The starting design is a helical minibinder that lays two helices, and the loop between them, across a mostly β-strand face of its target, a DUF4440 domain-containing protein from Bacteroidota.

Target sequence: MKNKLRLLLVSGLSFFMACTPRLNADTPVSAKAAVRQVLEEQAACWSRGDLECYMQGYWQSDSLLFIGSRGLTYGWQQTLENYRRSYPDPAAMGTLRFDLKEVKELSPETMLVVGKWHLAREASKGDLEGHFSVIFRKFADGWKIVADHSS

Starting design: SQEEREREMLEMARLIYEFMSSEEGGFSEEEVREAIMSMIEFYASENGIESAEEIERMYEYVIRQ

Folding the sequences together gives this model.
Amino acid sequence: MKNKLRLLLVSGLSFFMACTPRLNADTPVSAKAAVRQVLEEQAACWSRGDLECYMQGYWQSDSLLFIGSRGLTYGWQQTLENYRRSYPDPAAMGTLRFDLKEVKELSPETMLVVGKWHLAREASKGDLEGHFSVIFRKFADGWKIVADHSS
Amino acid sequence: SQEEREREMLEMARLIYEFMSSEEGGFSEEEVREAIMSMIEFYASENGIESAEEIERMYEYVIRQ
């Protein structure tokens, strides 16, 4: 009985090891690391031409604020449609990279990120680049962009 | 011109301010102040603006009703 219990605590090392092997998956991620990961996932989605995947980084709400080259847009759906019109195919979308200049925690549930974006495209289309500022909020299902200015 | 770029930045910051301060935004006054000040300070750094008085003027422009 006690050997089973100690074996369980050593194999609770297994139980502890099950926690340990999942540390990278189940370990709390800092707010800074979490929002960097959202942006990395967005860049990957965009670069493979998957705009719906890219849009998962945004707050799915009619209240989403987006300020871009088309001006001011409210709402997740309208923002998606604007991207579809501006970038109608994968060649237009190109390969997206971010250069993050500031990642600042405003509160435990709010992050500001300021940086630069770059689209690598065919020589015939040419590259695009600009700046962005985004406000992230933490929701039950993860960090989402609630306000975005991309110039 | 630099004046045009500054005005554009301040108008964009004002849109962010109005959103964050709104009921839909739901951010605390401290979160809003920190966000707006950080955006202005980043702009100032990129443009060689070191005057605390000028940075305060930009902040007051953004938050004015």
């Amino acid at each position: 009985m006690k050997n089973k219990l100690r074996l369980l605590l050593v194999s609770g090392l297994s139980f502890f090891m099950a926690c340990t092997p999942r540390l990278n998956a189940d370990t709390p991620v800092s707010a800074k690391a979490a929002v960097r990961q959202v942006l990395e996932e967005q860049a990957a989605c965009w670069s493979r031409g998957d705009l719906e995947c890219y849009m998962q980084g945004y707050w799915q709400s009619d209240s989403l604020l987006f300020i871009g080259s088309r001006g001011l847009t409210y709402g997740w759906q309208q923002t998606l449609e604007n991207y579809r019109r501006s970038y109608p195919d994968p060649a237009a979308m190109g390969t997206l990279r971010f250069d993050l200049k500031e990642v600042k925690e405003l509160s435990p549930e709010t992050m500001l990120v300021v940086g630069k974006w770059h689209l690598a495209r065919e020589a015939s289309k040419g590259d695009l680049e600009g700046h962005f500022s985004v406000i992230f909020r933490k929701f039950a299902d993860g960090w989402k962009i609630v306000a975005d200015h991309s110039s | 011109s630099q004046e045009e770029r500054e005005r554009e930045m301040l108008e964009m910051a004002r849109l962010i301010y109005e959103f964050m301060s709104s009921e839909e935004g739901g951010f605390s006054e401290e979160e809003v102040r920190e966000a707006i000040m950080s955006m202005i300070e980043f702009y100032a750094s990129e443009n060689g603006i070191e005057s605390a008085e000028e940075i305060e003027r930009m902040y007051e422009y953004v938050i004015r009703q």

On the binder's first helix, M12, L15, F19 and M20 meet the target's H149, I67, L65 and I135, respectively. The loop sets F27 against the target's T110, I135, R137 and V146. From the second helix, E31 and S38 make hydrogen bonds, while M39 and F42 rest on the target's L112 and V114. Throughout, residues numbered below 50 are the binder's and higher ones are the target's. Every structure and outcome here is a computer prediction, not a laboratory measurement.

The first mutant, M12H, is expected to be a stronger binder. Methionine only leans on the target's H149, whereas histidine also hydrogen-bonds to it and reaches I67. A ring that offers both packing surface and polar atoms plausibly suits this mixed patch. M12H enters the working design.

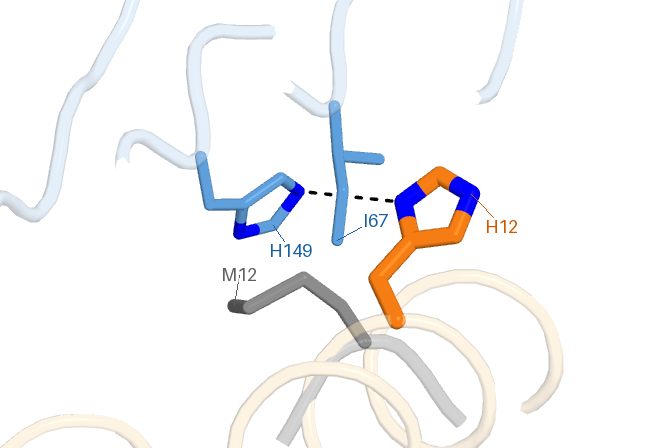
M12H beside the target's I67 and H149, with the old side chain in gray, the new one in orange and target residues in blue. Only one of the repeated predictions is pictured each time, with dashes for its possible hydrogen bonds; some don't hold up in repeat predictions, and the text doesn't count them.

G25L comes out ahead in the prediction. The loop glycine contributes only a backbone hydrogen bond to the target's R137. Leucine keeps that bond and adds contact with W59, F139 and V146, probably covering hydrophobic surface that glycine cannot. The working design takes this edit too.

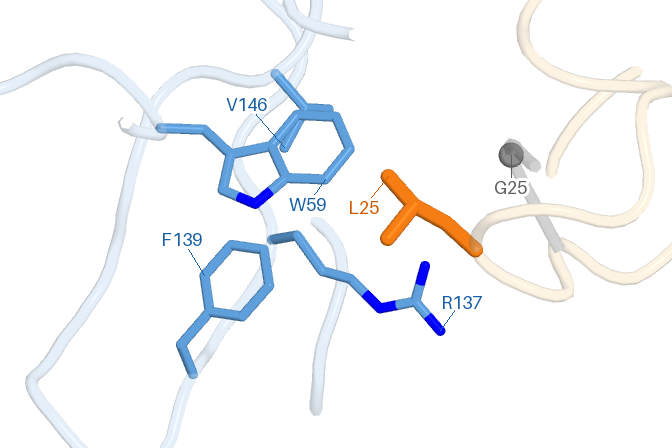
G25L with the target's W59, R137, F139 and V146.

F19W ranks worse and is set aside. Like phenylalanine, tryptophan sits on the target's L65, V146 and A147, and it adds a hydrogen bond to the S63 backbone. Meanwhile the binder's E24 loses touch with W59, and L25 with V146. The larger ring may disturb the loop, though these contacts alone do not settle the cause.

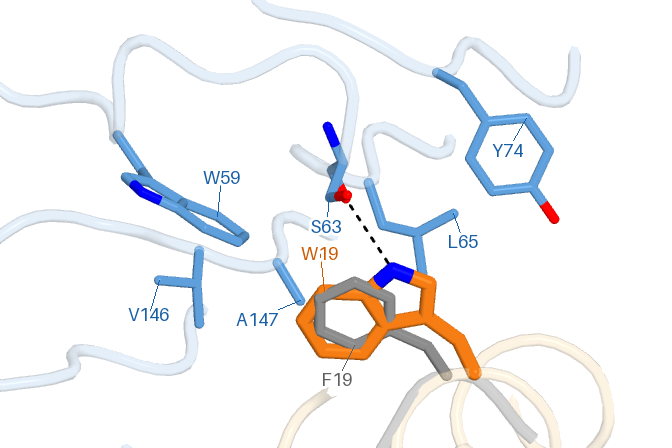
F19W among the target's W59, S63, L65, Y74, V146 and A147.

F27V is computed to be strongly unfavorable. Phenylalanine spans the target's T110, I135 and R137, but valine only grazes T110 and R137, and the binder's E24 and L25 lose contacts as well. The ring appears to anchor the loop, and it stays.

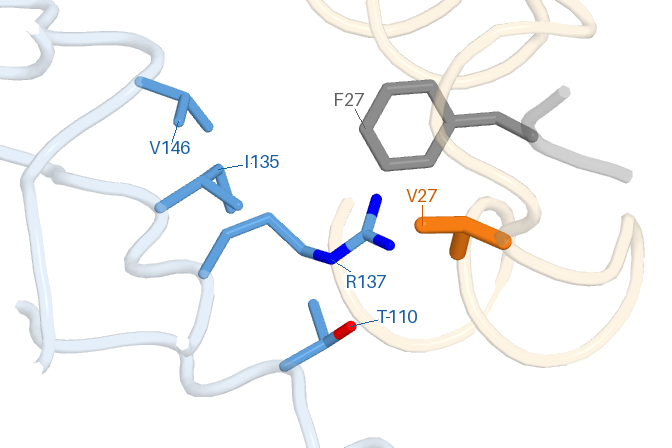
F27V with the target's T110, I135, R137 and V146.

With E24K, the prediction is essentially unchanged. The loop glutamate touches the target's W59 and hydrogen-bonds to S63, while lysine merely rests against S63. Tolerance of a charge reversal suggests that these contacts matter little. The working design keeps E24.

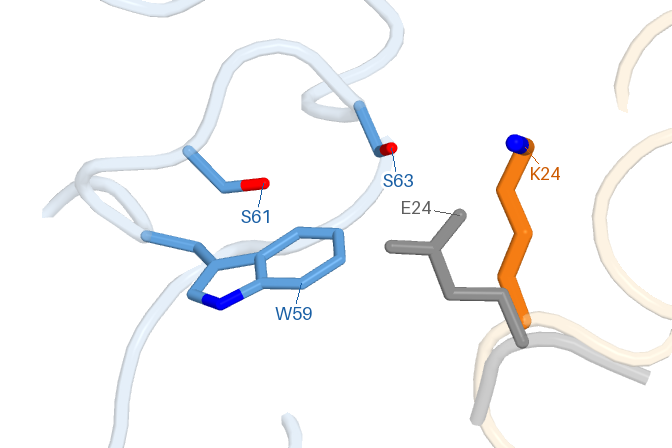
E24K near the target's W59, S61 and S63.

L15I+F19V+F27R is expected to be a far weaker binder and is dropped. The original side chains cover the target's I67 and L72, the patch around L65, and the patch around I135. The mutant has no reliably predicted placement, so its contacts cannot be read. Removing both aromatic rings and putting a positive charge near the target's R137 could each be costly, but no single edit can be blamed.

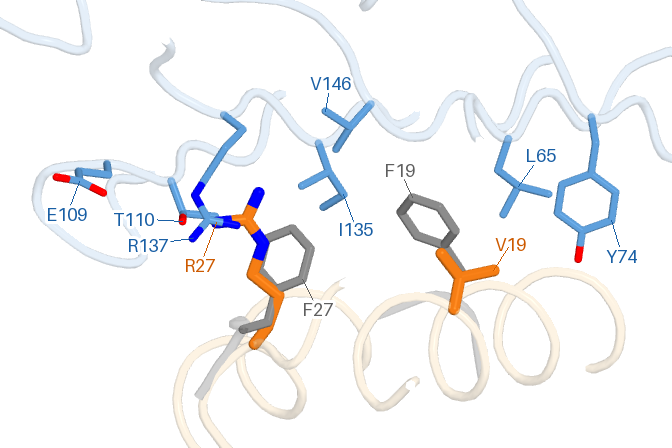
F19V and F27R laid onto the earlier design's pose, with the target's L65, Y74, E109, T110, I135, R137 and V146.

E31Q ranks far worse, so the glutamate remains. In the second helix it lies against the target's L106 and S107 and hydrogen-bonds to S107 and T110. With glutamine, the complex can no longer be placed with confidence. The two side chains are similar in size, which suggests that these hydrogen bonds depend on a charged acceptor.

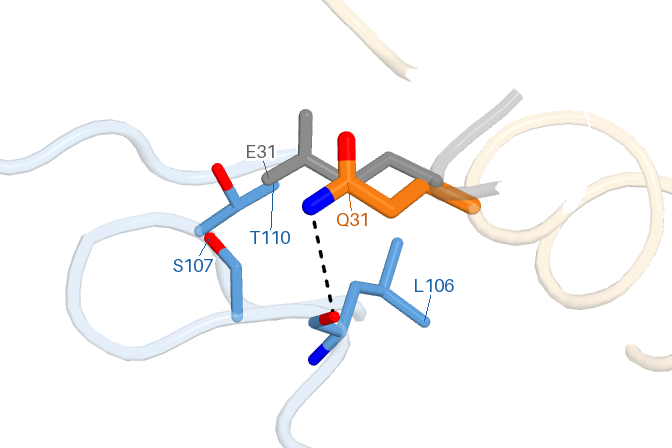
E31Q with the target's L106, S107 and T110.

E34I makes no appreciable difference to the ranking and is not adopted. Glutamate forms a salt bridge with the target's K104 and lies along both K104 and L106. Isoleucine retains only L106. The salt bridge seems replaceable, perhaps because a hydrophobic side chain suits the neighboring leucine.

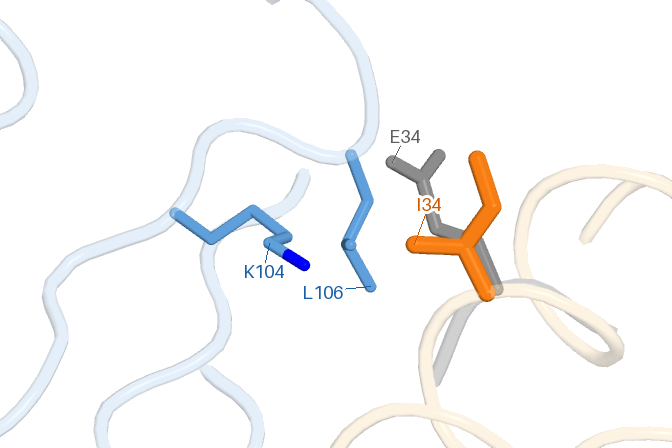
E34I beside the target's K104 and L106.

At the same position, E34D is expected to hurt. Aspartate keeps the charge but is one carbon shorter, and it hardly reaches the target's K104 or L106. Taken with the isoleucine result, this suggests that contact with L106 counts for more than charge alone. E34 stays.

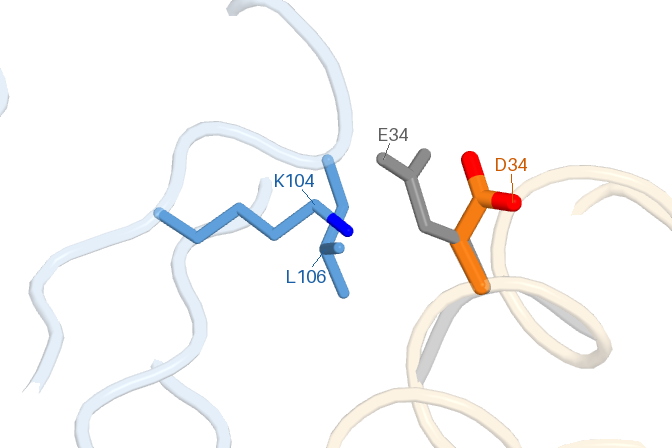
E34D beside the target's K104 and L106.

H12Q comes out level with the working design, which retains histidine. Glutamine reproduces both the packing against the target's I67 and H149 and the hydrogen bond to H149. The useful feature is probably a polar group at the right distance, with or without a ring.

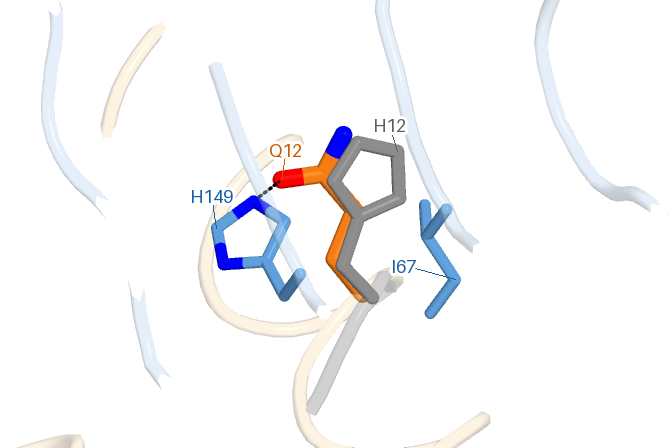
H12Q with the target's I67 and H149.

F42G falls far behind in the prediction and is discarded. The phenylalanine covers the target's K101, V114, G115 and H131, and glycine holds on to none of them. The binder's I16 also leaves I67, M39 leaves S133, and E46 loses its salt bridge to K116. Such scattered losses suggest that the ring helps seat the whole binder, although glycine may also loosen the helix.

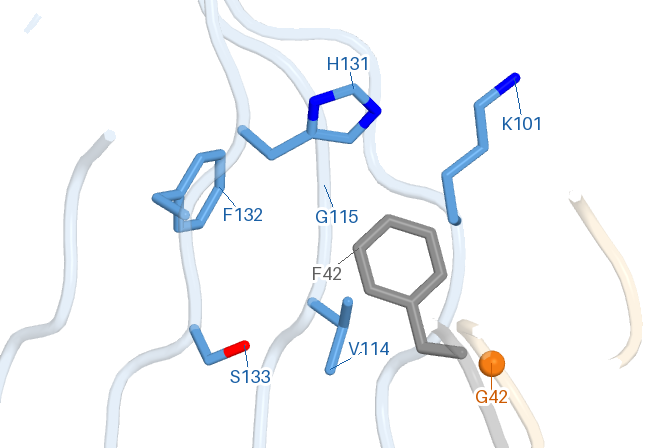
F42G with the target's K101, V114, G115, H131, F132 and S133.

A35H is computed to be highly unfavorable, and alanine is retained. Its methyl group just brushes the target's L106, L112 and I135, while the histidine mutant yields no trustworthy arrangement. A likely reading is that the helix passes too close to this hydrophobic surface to admit a polar ring. Light contact need not mean spare room.

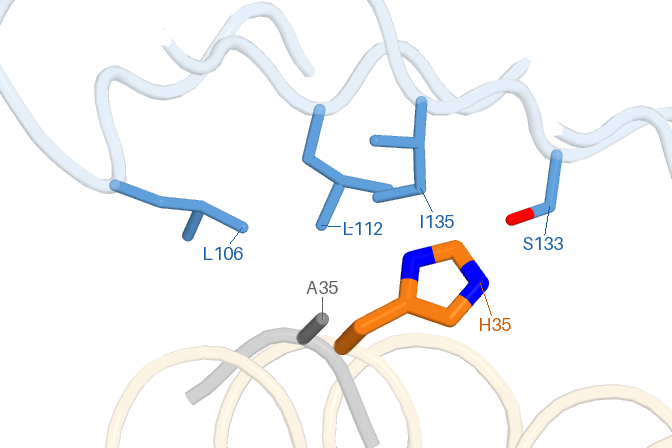
A35H facing the target's L106, L112, S133 and I135.

S38T is expected to help. Serine hydrogen-bonds to the target's K104, and threonine preserves that bond while packing against K104 and L112. The extra methyl group seems to add nonpolar contact without sacrificing the hydroxyl's role. The working design now carries M12H+G25L+S38T.

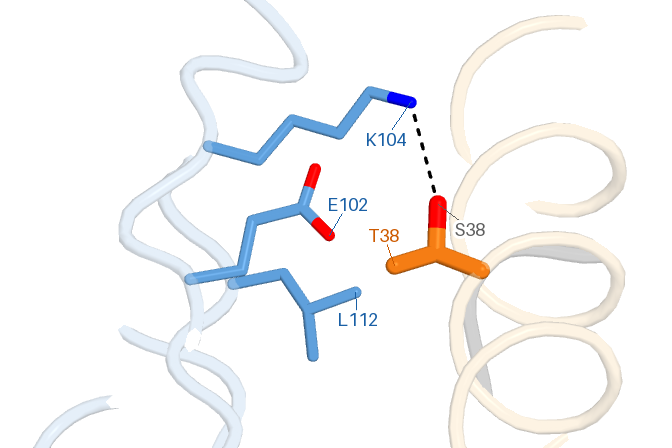
S38T with the target's E102, K104 and L112.

F19Y+E24N+L25Q ranks worse and is not carried forward. Tyrosine hydrogen-bonds to the backbone of the target's S63 and V146, keeps L65 and A147, and exchanges packing on V146 for Y74. Asparagine makes no lasting contact where glutamate meets W59 and S63. Glutamine keeps the backbone bond to R137 but gives up leucine's hold on W59, F139 and V146. The new hydrogen bonds may fail to repay the lost packing, but the edits cannot be judged separately.

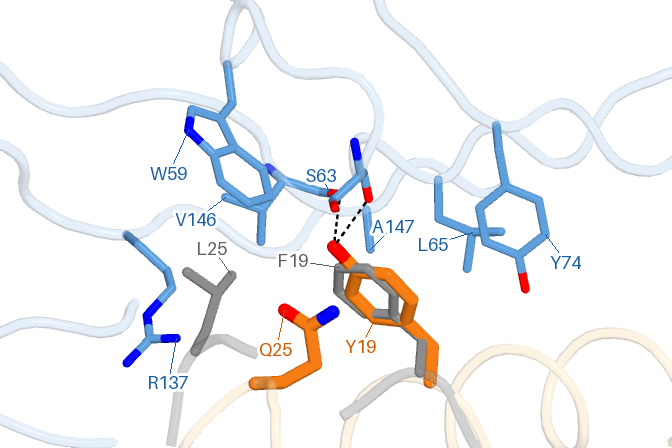
F19Y and L25Q with the target's W59, S63, L65, Y74, R137, V146 and A147.

L15I+F19W+M39I is expected to be a stronger binder, and all three edits join the working design. At position 15, isoleucine extends the contact from the target's I67 to L65 and L72. W19 again bonds to the S63 backbone, and I39 touches S133 as methionine does. Elsewhere, the binder's I16 gains H149 and E46 gains packing on H131.

The loop contacts lost with F19W alone are lost here too, so those losses cannot by themselves explain the earlier result. Tryptophan may fit better with its new neighbors, or their benefit may outweigh its cost. Credit belongs to the combination.

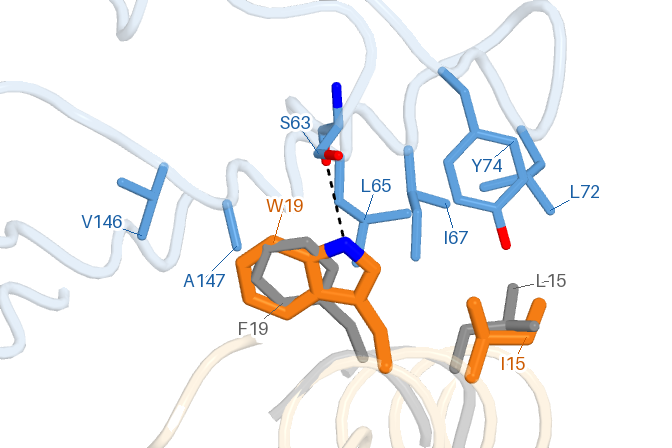
F19W and L15I with the target's S63, L65, I67, L72, Y74, V146 and A147.

E34Y comes out behind in the prediction, leaving glutamate in place. Tyrosine touches the target's L106 but loses the packing and salt bridge with K104. Isoleucine does the same without penalty, so the contacts do not explain the difference. The bulky ring may simply fit less well.

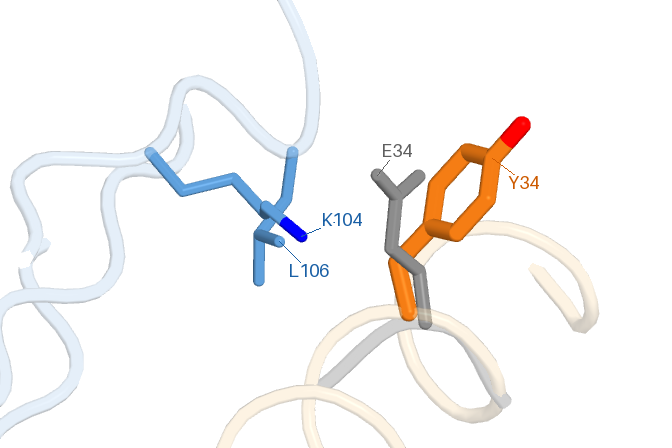
E34Y beside the target's K104 and L106.

I15V ranks about the same as the working design, which keeps isoleucine. Valine still reaches the target's L65, I67 and L72, so either β-branched hydrophobic side chain appears sufficient for this patch.

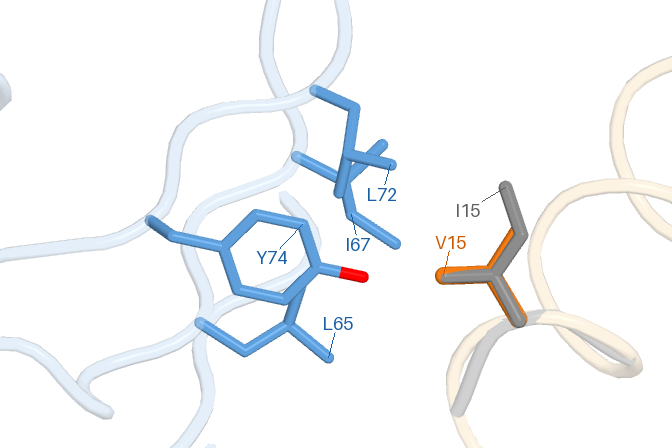
I15V with the target's L65, I67, L72 and Y74.

E46Q is computed to be roughly neutral and is not taken up. Glutamine loses the salt bridge to the target's K116 but still packs against H131 and hydrogen-bonds to it. Unlike at position 31, the charge here seems dispensable.

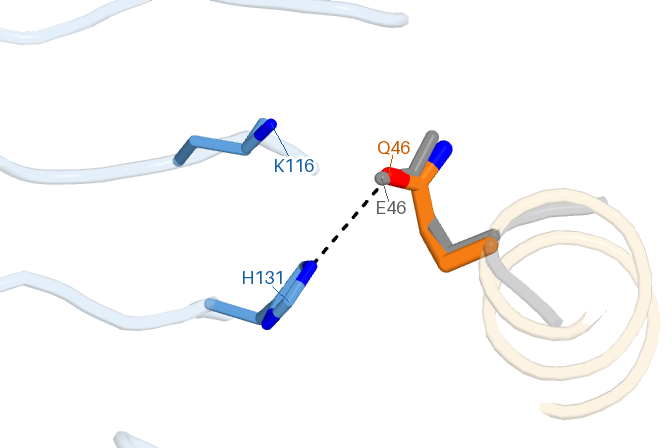
E46Q with the target's K116 and H131.

F27L is expected to hurt badly, so phenylalanine stays. Leucine retains the target's T110 but loses I135 and R137. The binder's L25 shifts from W59 toward R137, and E31 lets go of S107. As with valine, being hydrophobic is apparently not enough, and the reach and flat face of the ring probably matter.

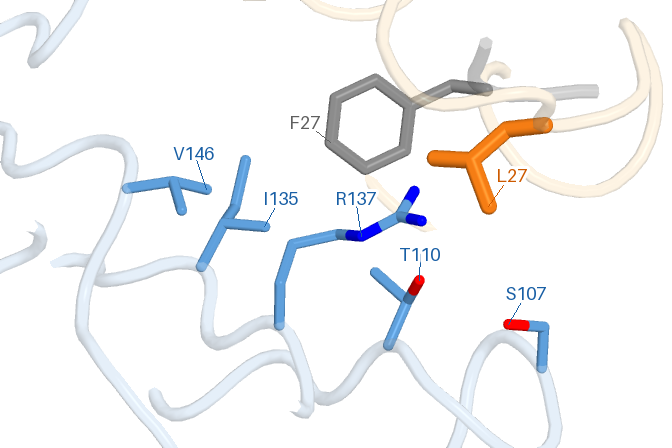
F27L with the target's S107, T110, I135, R137 and V146.

The best design overall carries M12H+L15I+F19W+G25L+S38T+M39I. It ranks far better than the starting design, and its interface is predicted with confidence.

Final design: SQEEREREMLEHARIIYEWMSSEELGFSEEEVREAIMTIIEFYASENGIESAEEIERMYEYVIRQ

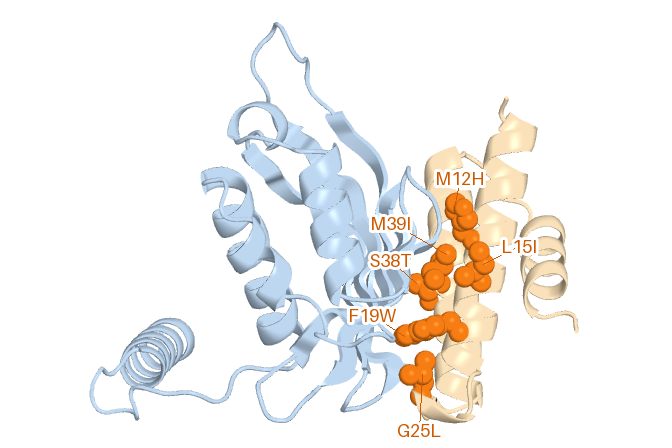
The whole final complex, with the target in pale blue, the binder in pale orange and the side chains that differ from the start as orange spheres.

Against this target, the predictions favor a binder anchored by F27 over the target's T110, I135 and R137, by F42 over V114 and its neighbors, and by E31 bonded to S107 and T110. Around these, they favor histidine or glutamine at position 12 for the target's H149, leucine at 25 beside W59, and threonine at 38 against K104 and L112. The target's L65, I67 and L72 are well served by isoleucine or valine at 15, with an aromatic ring alongside at 19, although tryptophan there comes out ahead only together with L15I+M39I.

The charges at binder positions 24 and 46 look optional, and position 34 accepts glutamate or isoleucine but fares worse with aspartate or tyrosine. Above all, the predictions argue against shrinking the rings at 27 and 42, neutralizing E31, or putting a bulky polar side chain in place of A35.